# Side-chain changes in a nanobody against CcmA

The target is the cell shape determination protein CcmA from *Frondihabitans*: MKKLSGAVSHPLVVEEPLVLTGTALRGALVCDGGSLDLRGAVADKLTIEPGGYVLLSGTCTGSIVVHPGALLEISGTVTGQISRNDGEVWAMAGATIGGRMVGSGGFFVEPDPSAPRAVDPPRFRIAGQGTLVDVVS

The starting binder is a 119-residue nanobody: EVQLVESGGGVVQPGGSLRLSCAASGFTKLPIYMYWYRQAAGIERELIASINIFGDAKYVDSVKGRFTISRDNSENTMYLQMNSLRAEDTGLYYCAAEALQRGRFRTYWGQGTLVTVSS

The site on CcmA has two parts. One is a surface of strands and short loops that includes Asp32, Ser35, Asp37, Tyr53, Leu55, Leu71 and Glu73. The other is a loop running through Pro113, Pro116, Arg117 and Val119. The nanobody meets them with its three binding loops, CDR1 to CDR3, and part of its framework.

Residues are numbered sequentially along each chain, not by an antibody convention. All structures and binding effects described here are computed rather than measured. Each mutant is made from the baseline, the best design so far, and compared with it.

## G103A

Predicted affinity is higher with G103A. In CDR3, Gly103 only grazes the target's Pro68 and Gly69, and alanine has no lasting contact. Elsewhere, binder Ser50 gains a hydrogen bond to the backbone of target Arg117, and binder Leu100 meets target Pro50. The benefit may be indirect, since alanine restricts a loop's flexibility. This mutant becomes the baseline.

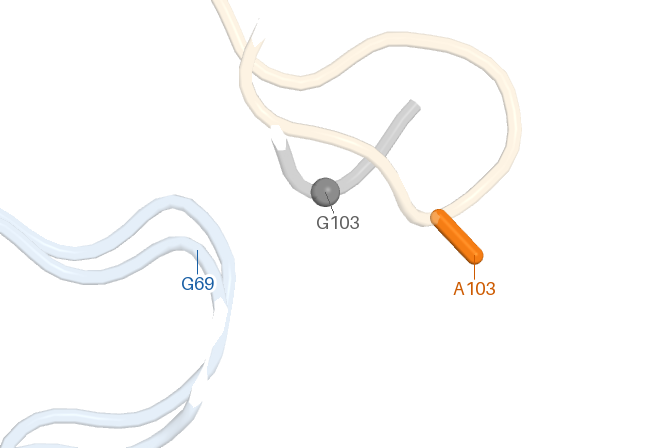
G103A is shown near target Gly69, with the old side chain gray, the new one orange and the target blue. Only one of the repeated predictions is pictured each time, with dashes for its possible hydrogen bonds; a bond that most other predictions lack is treated as absent in the text.

## F54T

F54T brings a large predicted loss. Phe54, in CDR2, lies against the target's Met1, Ser35, Leu36, Asp37, Tyr53 and Leu55. Small, polar threonine probably cannot cover this patch, although the mutant cannot be placed reliably enough to read its contacts.

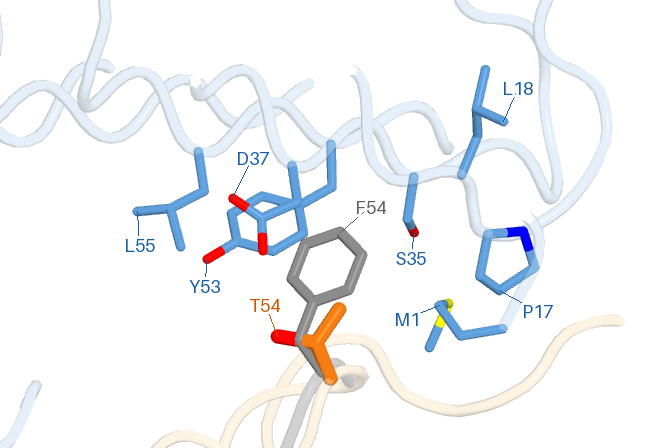
F54T is laid onto the baseline's pose, among target residues including Met1, Tyr53 and Leu55.

## F54L

Leucine at the same position is predicted to diminish binding sharply. No dependable arrangement of the complex emerges. Leucine is nonpolar but lacks a flat ring, so hydrophobicity alone seems insufficient for the patch around target Tyr53 and Leu55.

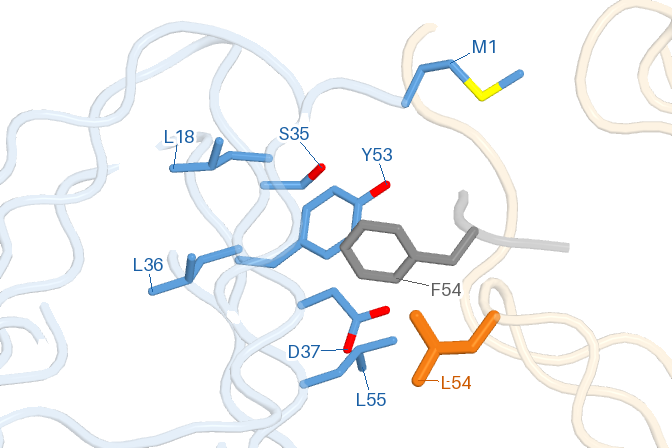
F54L appears with target Met1, Leu36, Tyr53, Leu55 and their neighbours.

## Y35A and K58L

Together, Y35A and K58L give much lower predicted affinity. Tyr35 of CDR1 hydrogen-bonds to target Arg117 and rests along Arg117, Ala118 and Val119, whereas alanine scarcely reaches Val119. In CDR2, leucine keeps Lys58's contact with target Ser114, Ala115 and Pro116 but loses its hydrogen bond to the Pro113 backbone.

Both changes remove a hydrogen bond to the same target loop, and new contacts there, such as binder Leu47 with Arg117, do not compensate. The cost cannot be assigned to either change alone, and neither is kept.

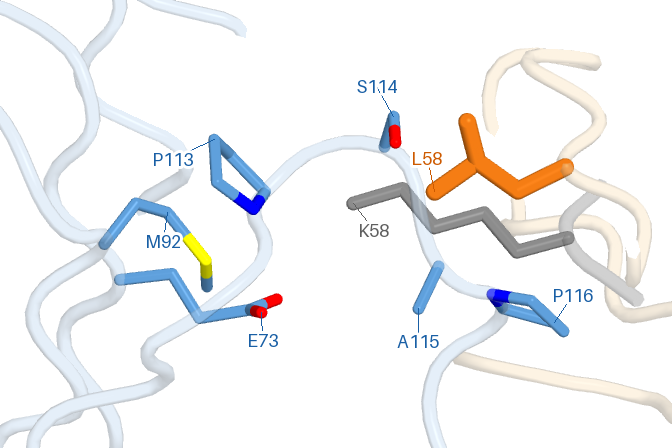
K58L is shown with target residues including Pro113, Ser114, Ala115 and Pro116.

## F54W

Predicted affinity is far lower with F54W. Tryptophan is aromatic like phenylalanine, but its double ring may be too bulky for the space beside target Tyr53 and Leu55. The mutant's binding geometry is uncertain, so this remains an inference.

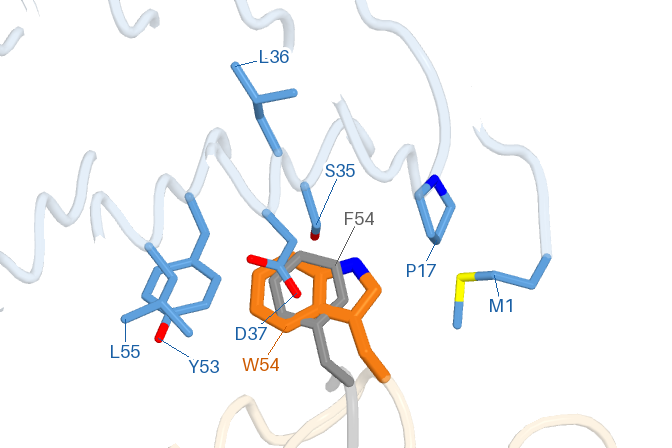
Target Met1, Pro17, Tyr53 and Leu55 are among the residues drawn around F54W.

## K58N

K58N produces a predicted loss. The shorter asparagine gives up both lysine's hydrogen bond to the target Pro113 backbone and its contact with Ser114 through Pro116. Binder Ser50 also loses its bond to the target Arg117 backbone, and a new salt bridge between binder Lys29 and target Asp32 does not make up the difference. Lysine probably suits position 58 because it combines a long nonpolar stem with a hydrogen-bonding tip.

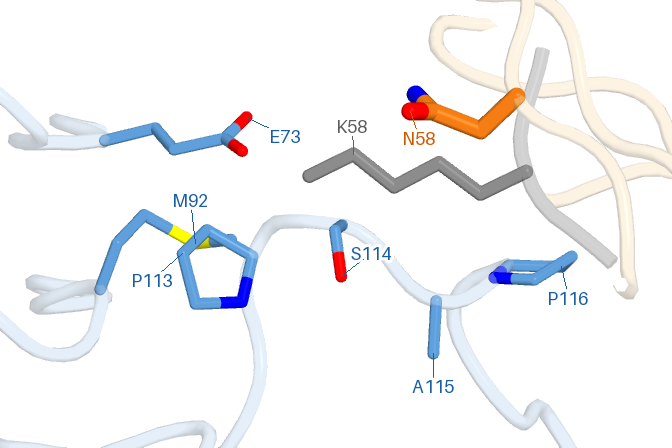
K58N is drawn with target Glu73, Met92 and the loop from Pro113 to Pro116.

## Y33L

Y33L is predicted to diminish binding. Tyr33, in CDR1, spans both parts of the site, touching target Tyr53, Leu71 and Arg117 while hydrogen-bonding to Glu73. Leucine retains only the Arg117 contact. Losing the link to the strands is the likely cost, and the baseline keeps its tyrosine.

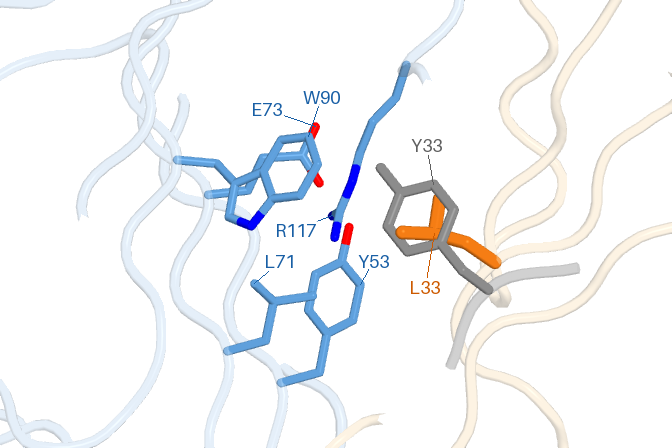
Y33L is shown with target Tyr53, Leu71, Glu73, Trp90 and Arg117.

## F54K

A large predicted loss follows from F54K. Lysine could in principle pair with target Asp37, but there is no trustworthy model of the complex to support this. A flexible, charged chain is probably a poor substitute for a ring lying against target Met1, Leu36 and Leu55.

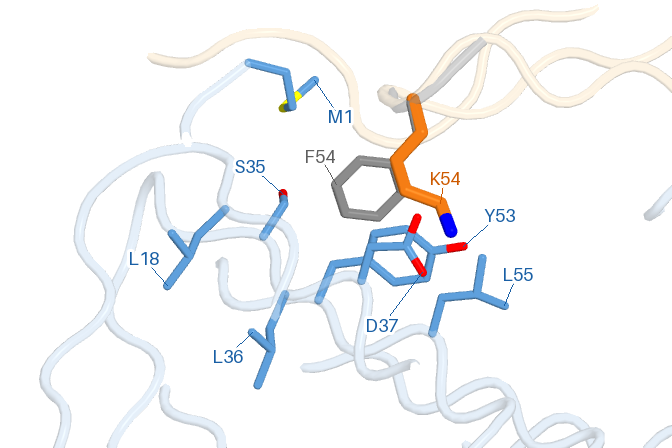
F54K is superimposed on the baseline's pose, with target residues including Met1, Asp37 and Tyr53.

## K29N and R104K

This pair is predicted to boost binding greatly. In CDR1, Lys29 rests against target Asp32 and Gly33, whereas Asn29 forms a hydrogen bond to Asp32. Position 104, in CDR3, has no persistent target contact as either arginine or lysine. Nearby, binder Leu100 exchanges contact with target Pro50 for Leu71.

The short amide may be well placed for the aspartate, but an indirect effect through CDR3 is also possible, and no mutant separates the two changes. Both join G103A in the baseline.

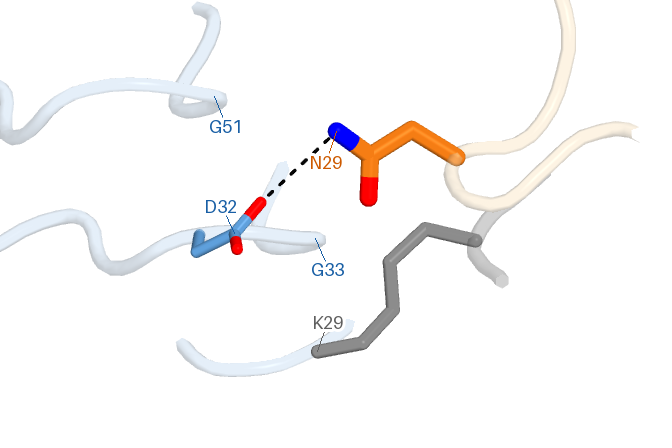
K29N appears beside target Asp32, Gly33 and Gly51.

## I53Q

With I53Q, predicted affinity is lower. Ile53 of CDR2 fits against target Pro17, Ser35 and Tyr53. Glutamine replaces this packing with a hydrogen bond to Ser35, and binder Leu100 loses contact with target Leu71. A polar group must shed water to form such a bond, so the exchange may not repay the lost nonpolar contact.

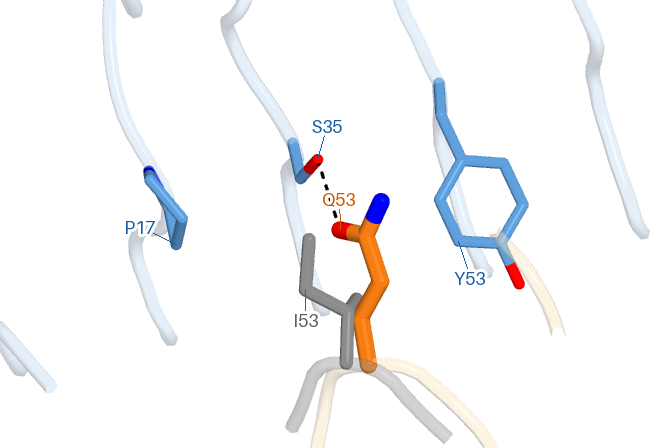
I53Q is shown with target Pro17, Ser35 and Tyr53.

## F54V

F54V leaves predicted affinity much lower. Valine still reaches target Met1, Asp37 and Leu55, but not Ser35, Leu36 or Tyr53. The nanobody settles differently, and its Tyr35 no longer lies against target Arg117 and Val119. Taken with the other replacements here, this suggests that the patch needs both the size and the flat shape of phenylalanine.

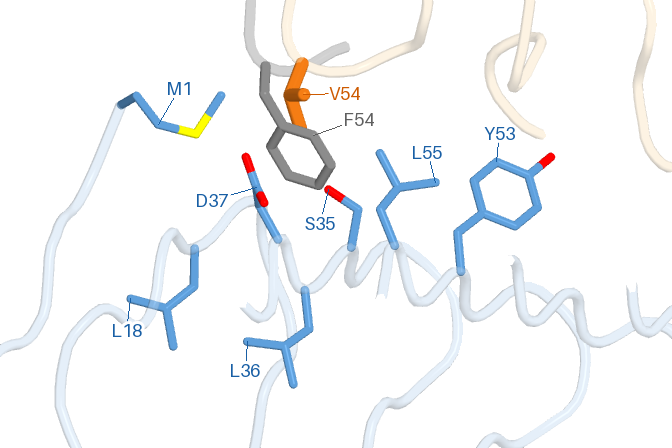
F54V is drawn among target residues including Met1, Asp37, Tyr53 and Leu55.

## I32Y

I32Y causes a large predicted loss. Ile32, in CDR1, touches target Tyr53, and tyrosine keeps that contact while adding Leu71. Binder Leu100 meanwhile loses target Leu71 and meets Gly69. The larger ring may crowd CDR3, but the contacts do not readily explain so large an effect.

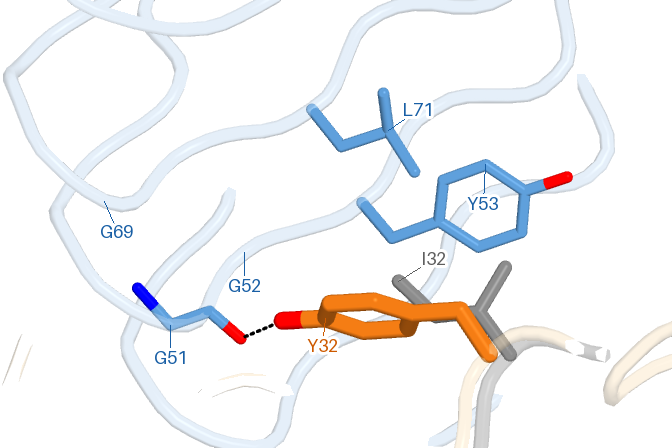
I32Y appears with target residues including Tyr53, Gly69 and Leu71.

## Y33I and Y59F

Combining Y33I with Y59F is predicted to diminish binding severely. Isoleucine loses Tyr33's hydrogen bond to target Glu73 and its contact with Arg117. In CDR2, Tyr59 only brushes target Pro116, and phenylalanine makes no consistent contact. The nanobody also moves on the target. The Y33L result makes position 33 the likelier cause, though Y59F may contribute. Neither change is carried forward.

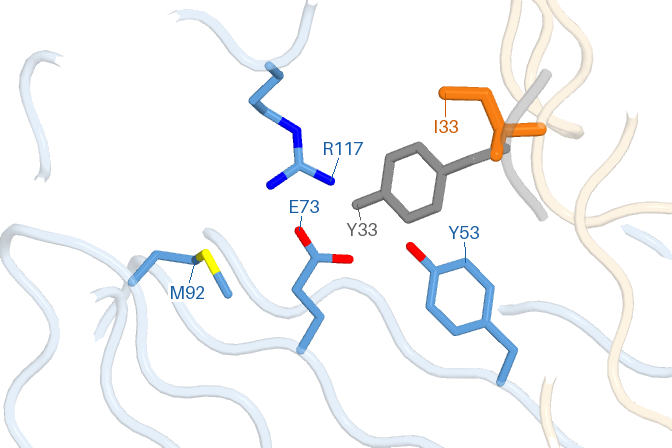
Y33I is shown with target Tyr53, Glu73, Met92 and Arg117.

## T107S

T107S yields a predicted gain. Thr107 of CDR3 sits against target Val119, while serine, a methyl group smaller, hardly meets it. The added contacts lie elsewhere: binder Tyr33 hydrogen-bonds to target Tyr53, and binder Phe54 reaches target Pro17 and Val19. The smaller side chain may let the nanobody sit more closely against the strands. The baseline takes on this change.

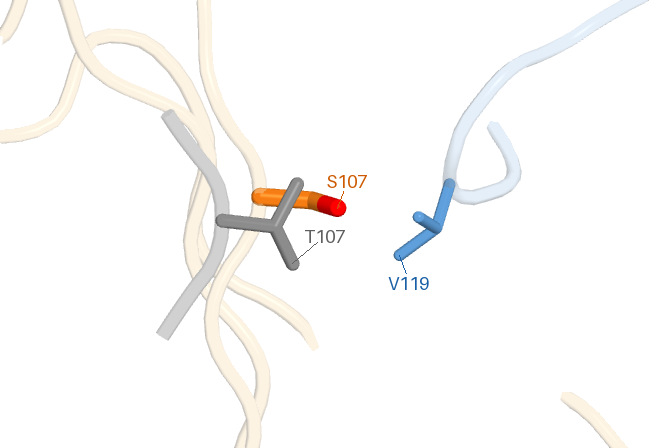
T107S is drawn beside target Val119.

## Y33Q

Predicted affinity is far lower with Y33Q. In the baseline, Tyr33 hydrogen-bonds to target Tyr53 and Glu73 and leans on Arg117, but glutamine sustains none of this. The nanobody is repositioned, and its Tyr35 loses the hydrogen bond to target Arg117. Polarity alone apparently cannot replace a rigid ring that holds a hydroxyl in place, so Tyr33 stays.

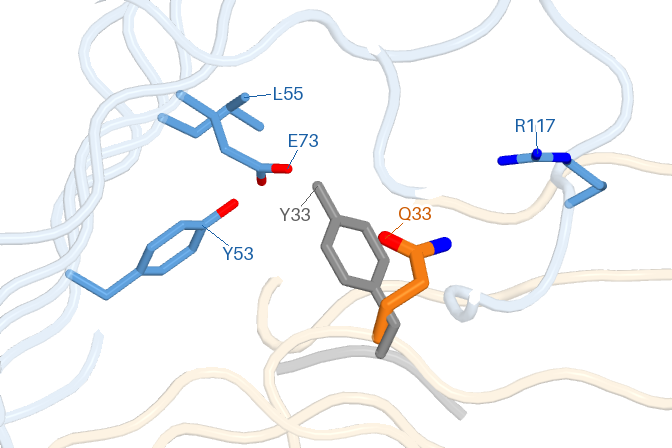
Y33Q appears with target Tyr53, Leu55, Glu73 and Arg117.

## The resulting design

The best design in the series carries K29N, G103A, R104K and T107S, and its predicted affinity is much higher than that of the start.

Its sequence is: EVQLVESGGGVVQPGGSLRLSCAASGFTNLPIYMYWYRQAAGIERELIASINIFGDAKYVDSVKGRFTISRDNSENTMYLQMNSLRAEDTGLYYCAAEALQRAKFRSYWGQGTLVTVSS

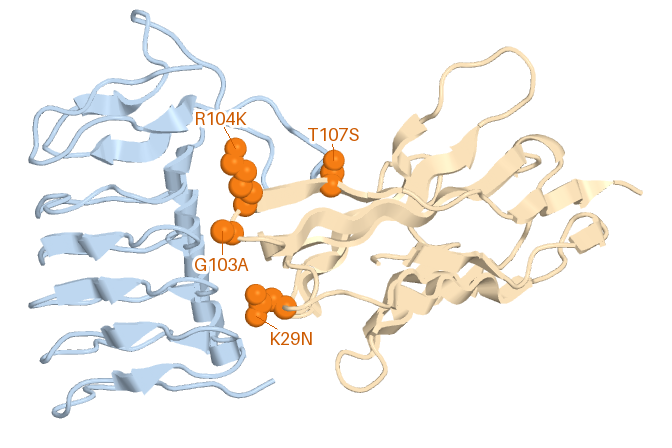
The whole complex shows CcmA in pale blue and the nanobody in pale orange, with orange spheres for side chains that differ from the start.

## What CcmA wants from a binder

On the target's strands, the predictions favor closely fitted side chains. Binder position 54 calls for phenylalanine on the patch around target Tyr53 and Leu55, with nonpolar isoleucine beside it at 53. Position 33 calls for tyrosine, which links target Tyr53 and Glu73 to Arg117.

Along the target loop, the predictions favor packing combined with hydrogen bonds. Binder Lys58 reaches the Pro113 backbone, and binder Tyr35, changed only as part of a pair, bonds to Arg117. The modelled interface also joins binder Glu98 to Arg117 by a salt bridge and binder Tyr37 to the Val119 backbone, though neither position is varied.

At the binder's edges, the predictions favor alanine at 103, serine at 107, and asparagine at 29 together with lysine at 104. They argue against replacing Phe54 or Tyr33, shortening Lys58, or putting polar glutamine at 53 or bulky tyrosine at 32. An added contact or hydrogen bond is worth judging against what it displaces.